# Shaping a minibinder against the antitoxin YdaS

The target is YdaS, the antitoxin of a YdaST toxin-antitoxin system from Sphingomonadaceae. The site spans several helices and nearby loops, where charged and polar side chains surround a few hydrophobic ones.

Target sequence, possibly a single domain: MSDILDHRQIPVGQTFIDPLVVEQMKRLATAKTDEALNDRFGISYNTWRKLIAGRPVRRSLAERVTDRVRHIAQIEGHQVR

Starting minibinder, 68 residues: QSNREFEREVLRLMSEREFREFRRDYAREYPDTAKSLRDLLSSFDSPEDLVRQARRFRRRERARAAAQ

In silico complex, binder last:
């Protein structure tokens, strides 16, 4: 059970990223280094760790990463589920 | 937390010069990620995360320069 929190326990301005987007990120990642994650998704390794652990992040970050993953999937022909 | 509030908190934790230098050097290393201030700030989950990553980045740059 990765999500035992209700919305009142999430810090203001934070949200959970869509788990399907996270799974797509795992498939699209070239490497798990700061350098590779910055190039691929525009995030740090620490942020990567938070996302794969299902922890909430800033809403702006969640939105930007989601948009980035969709863009990569369109360019490379992958589907985001 | 707005990008203005995020930036304000960063500048409470590091000097304006240090942040400007980090932004310049980080953008040189990761041009696609840090083309704008908005993109740079969105790459970090919190001001504290940015400051910690900036310290790690600075240490890596110093080590690289020392090895020349």
């Amino acid at each position: 059970m990765s999500d035992i929190l209700d919305h009142r326990q999430i810090p203001v301005g934070q949200t959970f990223i869509d788990p399907l987007v996270v799974e797509q990120m795992k498939r699209l990642a070239t490497a798990k280094t700061d350098e590779a994650l910055n190039d691929r998704f525009g995030i740090s390794y620490n942020t990567w760790r938070k996302l794969i652990a299902g922890r909430p992040v800033r809403r702006s970050l969640a939105e930007r990463v989601t948009d980035r993953v969709r863009h990569i999937a369109q360019i490379e022909g992958h589907q985001v589920r | 937390q707005s990008n203005r509030e995020f930036e304000r908190e960063v500048l409470r934790l590091m000097s304006e010069r240090e942040f400007r230098e980090f932004r310049r050097d980080y953008a040189r290393e990761y041009p696609d990620t840090a083309k704008s201030l908005r993109d740079l700030l969105s790459s970090f989950d919190s001001p504290e995360d940015l400051v910690r990553q900036a310290r790690r980045f600075r240490r890596r740059e110093r080590a690289r320069a020392a090895a020349q």

Every structure here, and every rise, fall or lack of change in affinity, is a computational estimate rather than a measurement. Each candidate makes replacements in the best design so far and is compared with it. At first that is the starting design, which has no reliable placement on the target and so no contacts to assign.

## Binder helices 3 and 4 and the loop between them

Q: What happens with S42V/D45W, which puts hydrophobic side chains in helix 3 and the following loop?

A: Predicted affinity decreases, and the pair is dropped. The binder's placement remains uncertain, and neither replacement can be blamed alone.

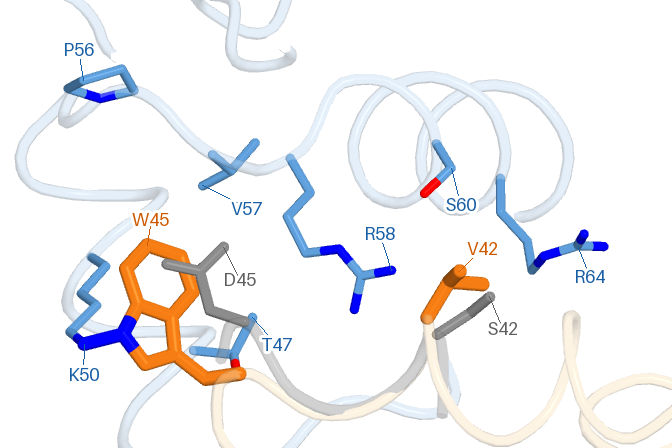
S42V/D45W near target K50, V57, R58 and R64, with old side chains in gray, new ones in orange and target residues in blue. Throughout, dashed lines are the polar contacts of just the one model drawn; only those that persist from model to model count as bonds in the text.

Q: Does R52H, a shorter and mostly uncharged side chain in helix 4, make a difference?

A: Predicted affinity is about the same, so R52 stays. The histidine finds no lasting partner on the target.

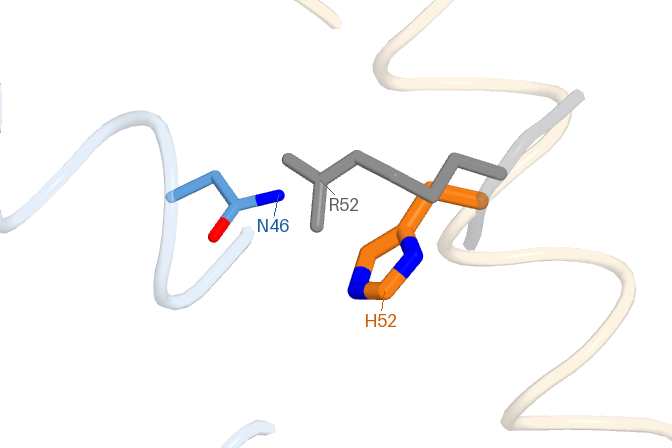
R52H beside target N46.

Q: What about F44Y/R52S, adding a hydroxyl to the loop's aromatic ring while shortening position 52?

A: Again predicted affinity hardly moves, and neither is kept. Binder Y44 rests against target S44 and its backbone hydrogen-bonds to target R58, while binder S52 makes no consistent contact. A backbone bond needs no hydroxyl, which may explain the indifference.

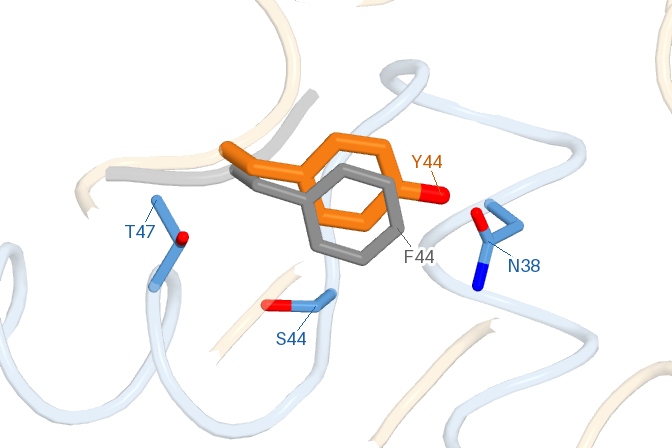
F44Y with target N38, S44 and T47.

Q: How does Q1Y/D45W fare, with aromatic rings at the binder's N-terminus and in that same loop?

A: The candidate is discarded, as predicted affinity decreases. No dependable pose emerges. Both candidates containing D45W lose ground, which casts suspicion on it without isolating it.

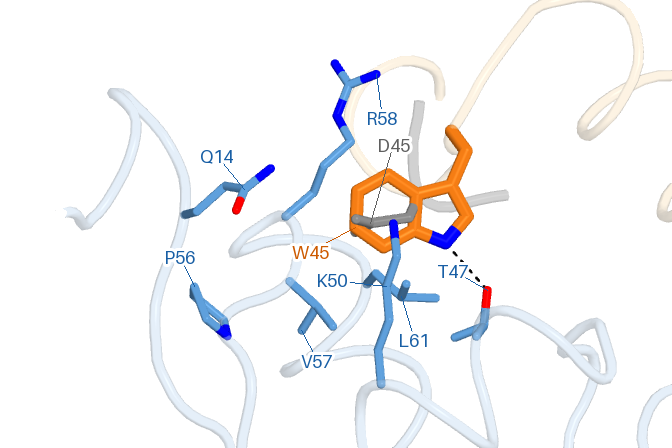
D45W among target K50, V57, R58 and L61.

## Binder helix 2 and the loop after it

Q: What does T33D, a new negative charge in this loop, do?

A: It leaves predicted affinity essentially unchanged and the docking unresolved. T33 stays.

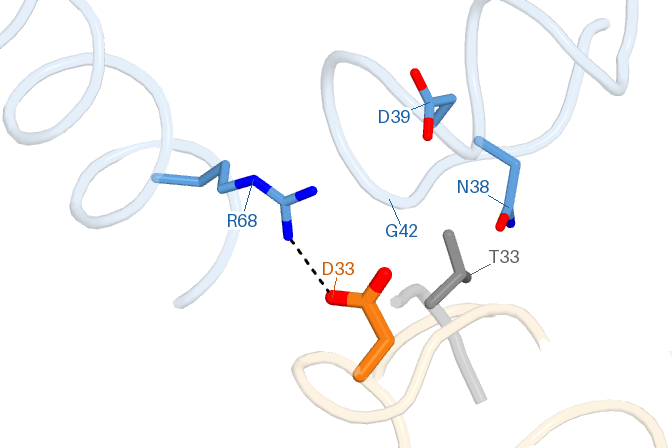
T33D with target N38, D39, G42 and R68.

Q: And Y30E, which trades a ring in the same loop for an acid?

A: Predicted affinity decreases, so Y30 is retained. With neither version reliably placed, contacts offer no explanation.

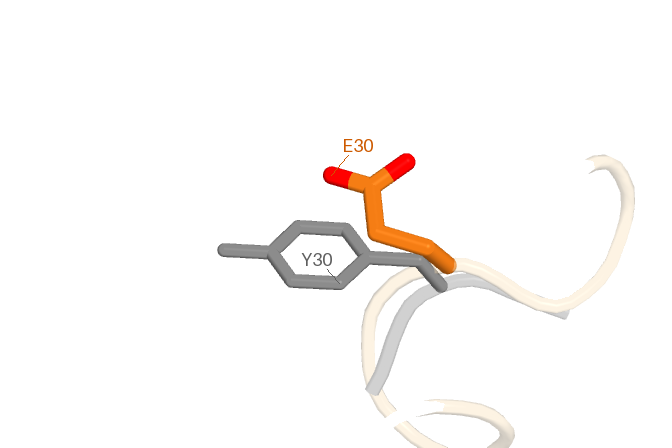
Y30E, with the old binder laid onto the new pose and no target residue close enough to draw.

Q: What follows from R23H, exchanging a long, positive side chain in helix 2 for histidine?

A: Predicted affinity increases, and R23H is carried forward. The binder now has a pose whose contacts can be read, yet H23 itself makes no persistent contact with the target. The effect is presumably indirect.

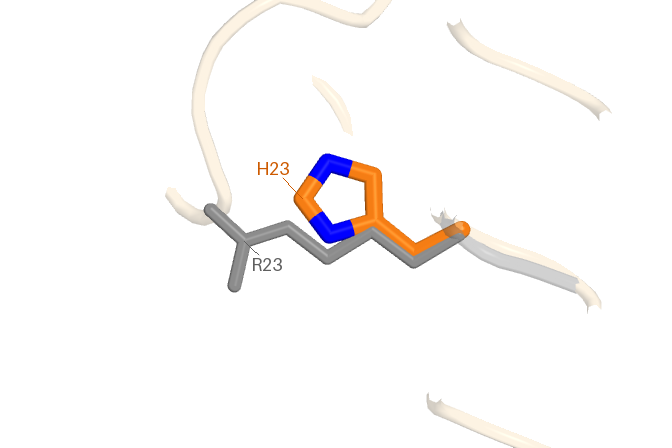
R23H, with the old binder superimposed on the new pose and no target residue within drawing range.

Q: Binder Y30 now lies against target N38 and D39. What if Y30A trims it to a methyl group?

A: Predicted affinity decreases, and the tyrosine stays. The pose becomes uncertain again. Since glutamate also fares worse here, the ring probably supplies useful packing surface.

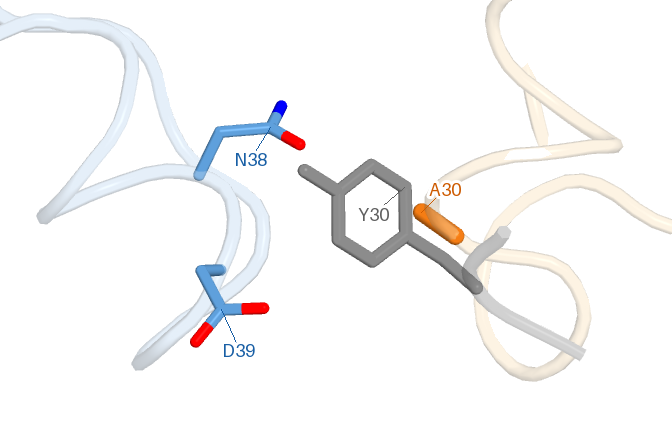
Y30A beside target N38 and D39.

## Around target S44, K50 and R64

Q: Binder D49, in helix 4, hydrogen-bonds to target S44. How does D49N, similar in shape but neutral, compare?

A: It decreases predicted affinity and is set aside. The binder no longer docks convincingly. An amide can still form hydrogen bonds, but a charged carboxylate is a stronger acceptor and may suit the serine hydroxyl better.

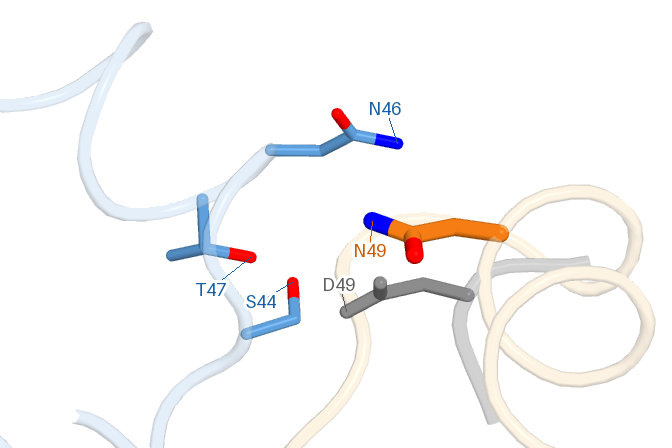
D49N with target S44, N46 and T47.

Q: Binder S43, in helix 3, only grazes target G42, I43, L61 and R64. What does S43D bring?

A: Predicted affinity decreases, so the replacement is dropped. No clear pose remains. Despite the nearby arginine, this partly hydrophobic spot may strip water from a carboxylate without compensating for it.

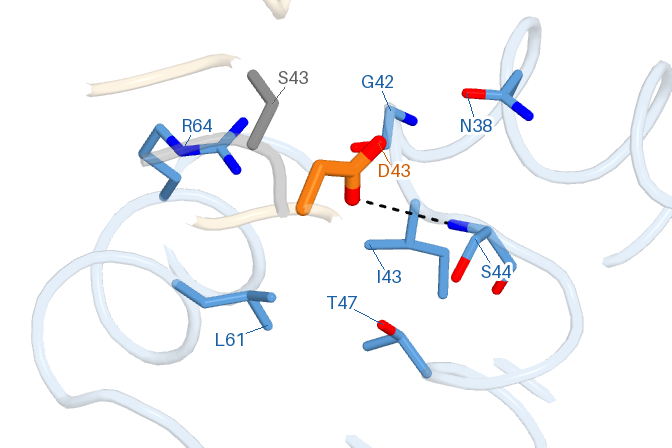
S43D near target G42, I43, L61 and R64.

Q: Binder loop residue D45 forms a salt bridge with target K50, sits against V57 and L61, and hydrogen-bonds to the backbone of R58. What is the effect of D45Y?

A: Predicted affinity decreases sharply, and D45 stays. The model cannot settle on a placement. Tyrosine cannot make the salt bridge and is probably too bulky for the space.

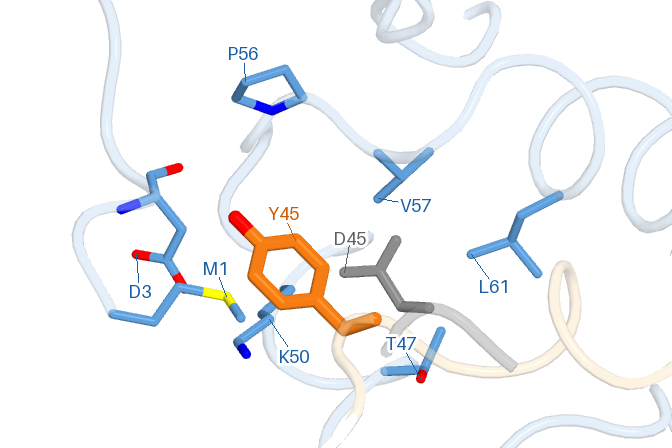
D45Y among target T47, K50, V57 and L61.

Q: Binder S42, in helix 3, leans on target S60 and R64. Does the larger amide of S42N matter?

A: Predicted affinity holds about level, and S42 remains. The asparagine hydrogen-bonds to target R58 and S60. Such bonds often just replace bonds to water, which could be why they bring no clear gain.

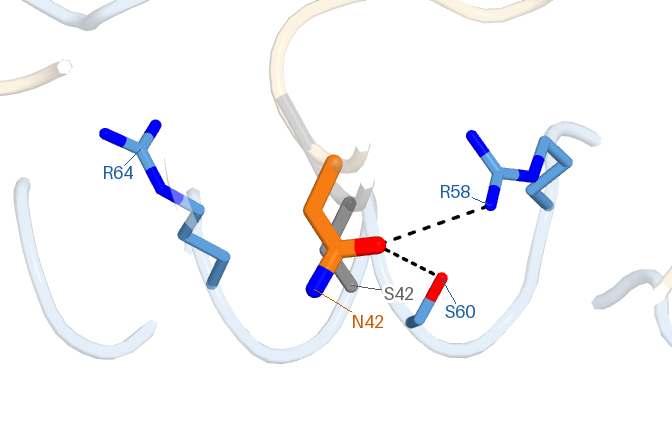
S42N with target R58, S60 and R64.

Q: Binder S43 only brushes the target, and F57 in helix 4 has no regular contact with it. What comes of S43W/F57I?

A: Predicted affinity increases greatly, and both replacements enter the best design so far. W43 packs against target G42, R64, V65 and R68, while I57 has no stable partner. Binder S42 gains hydrogen bonds to target R64 and, through its own backbone, to S60 and the backbone of L61. Binder R60 loses its packing against target E35.

The broad indole plausibly suits a surface of glycine, valine and the carbon stems of arginines. However, neither replacement is tested alone, so the credit belongs to the pair.

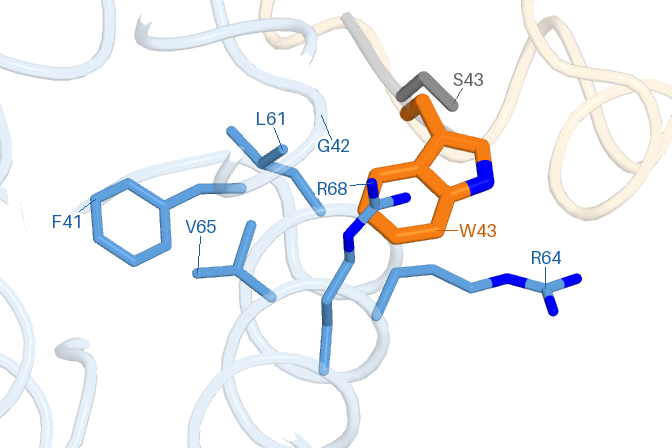
S43W with target G42, R64, V65 and R68.

## From target D34 across to R64

Q: Binder Q53, in helix 4, hydrogen-bonds to target D34 and N38 and touches S44. What happens when Q53M makes it nonpolar?

A: Predicted affinity increases, and Q53M is kept. Methionine lies against target D34 and S44, giving up the glutamine's hydrogen bonds, and binder S42 loses its bond to target R64. A flexible nonpolar chain may fit here at a lower cost in shedding water.

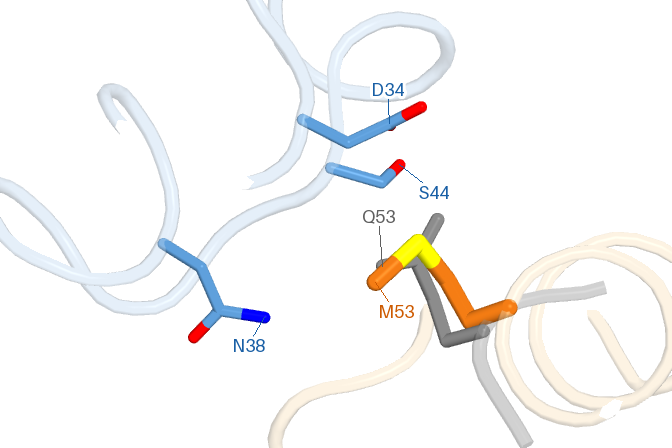
Q53M beside target D34, N38 and S44.

Q: Binder D45 still pairs with target K50, touches V57 and bonds to the R58 backbone. What about D45E, the same charge on a chain one carbon longer?

A: There is a large decrease in predicted affinity, and the aspartate stays. The pose is no longer trustworthy. Charge alone appears insufficient, probably because the carboxylate must sit at a particular distance from the binder's backbone.

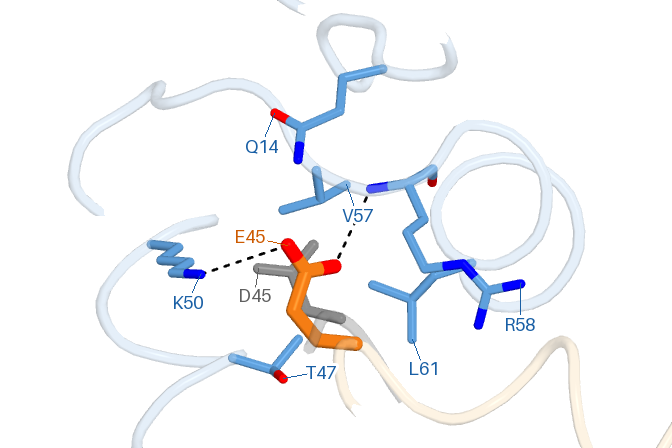
D45E with target K50, V57, R58 and L61.

Q: In helix 4, binder D49 now hydrogen-bonds to target S44 and N46, and binder R60 forms a salt bridge with target E35. How does D49H/R60N fare?

A: Predicted affinity decreases steeply, and both are discarded. The binder adopts a different pose, with H49 just skimming target L20 and N60 lacking a steady partner. The original polar links likely help to orient helix 4, though the two effects cannot be separated.

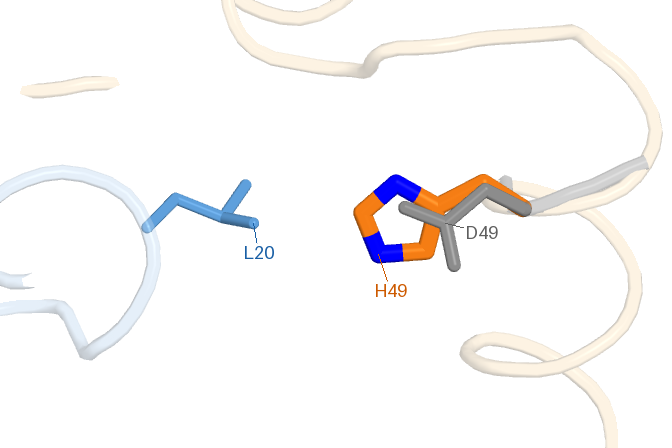
D49H near target L20, with the old binder laid onto the new pose.

Q: What if D45N keeps the size of the aspartate facing target K50, V57 and R58, but removes its charge?

A: Predicted affinity decreases greatly, so D45 is retained. The asparagine contacts target V57 and L61 and still bonds to the R58 backbone, but the K50 salt bridge is gone. Elsewhere, binder E29 comes close to the like-charged target D39, binder M53 shifts from target D34 to N38, and binder R60 loses its bridge to target E35. Taken with the other replacements at 45, this suggests that both charge and short reach matter.

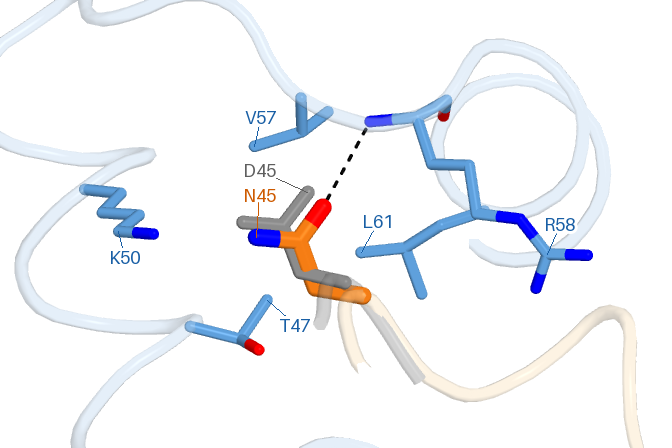
D45N among target K50, V57, R58 and L61.

Q: Binder Y30 rests on target N38, while binder S42 touches target R64 and bonds through its backbone to S60 and L61. What does Y30K/S42W do?

A: It decreases predicted affinity by a wide margin and is not kept. No well-defined pose survives. Losing the ring fits the earlier results at position 30, and tryptophan may crowd the backbone bonds at 42, but either or both could be responsible.

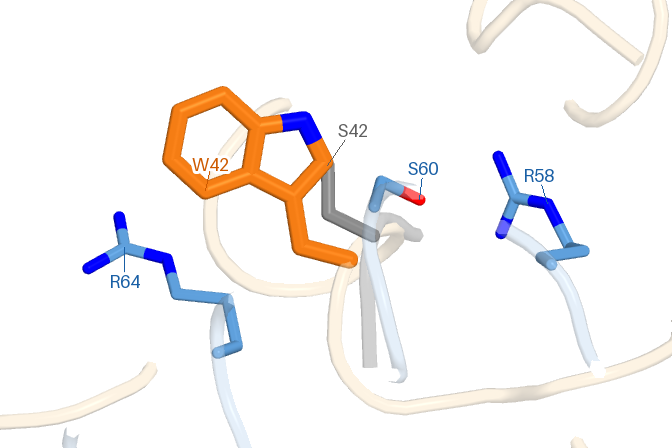
S42W with target R58, S60 and R64.

Q: The binder's own D39, in helix 3, forms a salt bridge with target R64. What is the result of neutralizing it with D39N?

A: Predicted affinity decreases sharply, and the aspartate stays. The binder's placement becomes uncertain. The charge pair probably helps to hold helix 3 against the same arginine that binder S42 and W43 touch.

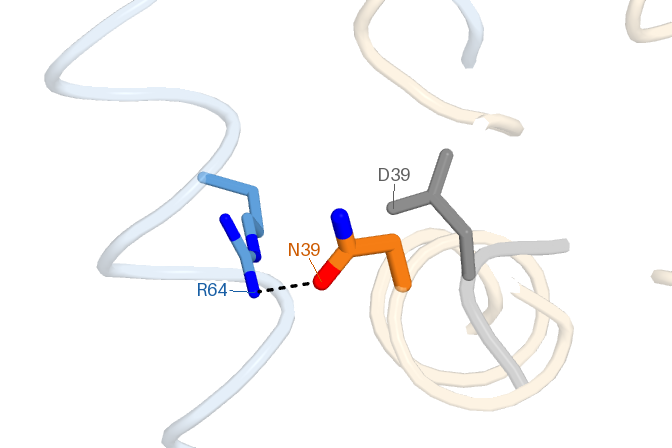
Binder D39N beside target R64.

## The interface as a whole

The best design overall carries R23H/S43W/Q53M/F57I. Its predicted affinity is far higher than the starting design's, and its interface is modelled with confidence.

Final sequence: QSNREFEREVLRLMSEREFREFHRDYAREYPDTAKSLRDLLSWFDSPEDLVRMARRIRRRERARAAAQ

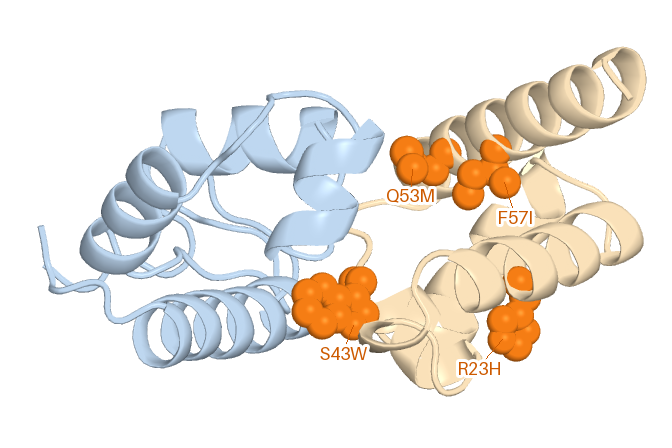
The whole final complex, with the target in pale blue, the binder in pale orange and side chains that differ from the start as orange spheres.

The predictions favor precisely placed acids on the binder: D45 against target K50 and the R58 backbone, D39 against target R64, and D49 against target S44 and N46. Asparagine lowers predicted affinity at each, and at 45 even glutamate does.

They also favor packing beside those charges. Binder position 30 prefers its tyrosine ring against target N38, and position 53 prefers methionine to glutamine against target D34 and S44. Tryptophan at 43 covers target G42, R64, V65 and R68, although its gain is shared with F57I. Histidine at 23 helps for reasons the contacts do not reveal.

Binder residues 41, 42 and 44 use their backbones to bond to the target stretch from R58 to L61, and a small polar side chain appears sufficient at 42. Binder R52, R56 and R60 meet the acidic target D34 and E35, but their value is less certain: replacing R52 early on changes little, R56 is untested, and R60 is never changed alone.

For this target, then, the predictions favor keeping the short acids and the packing around them, and avoiding neutral residues at binder 39, 45 and 49, extra length at 45, an acid at 43 and loss of the ring at 30.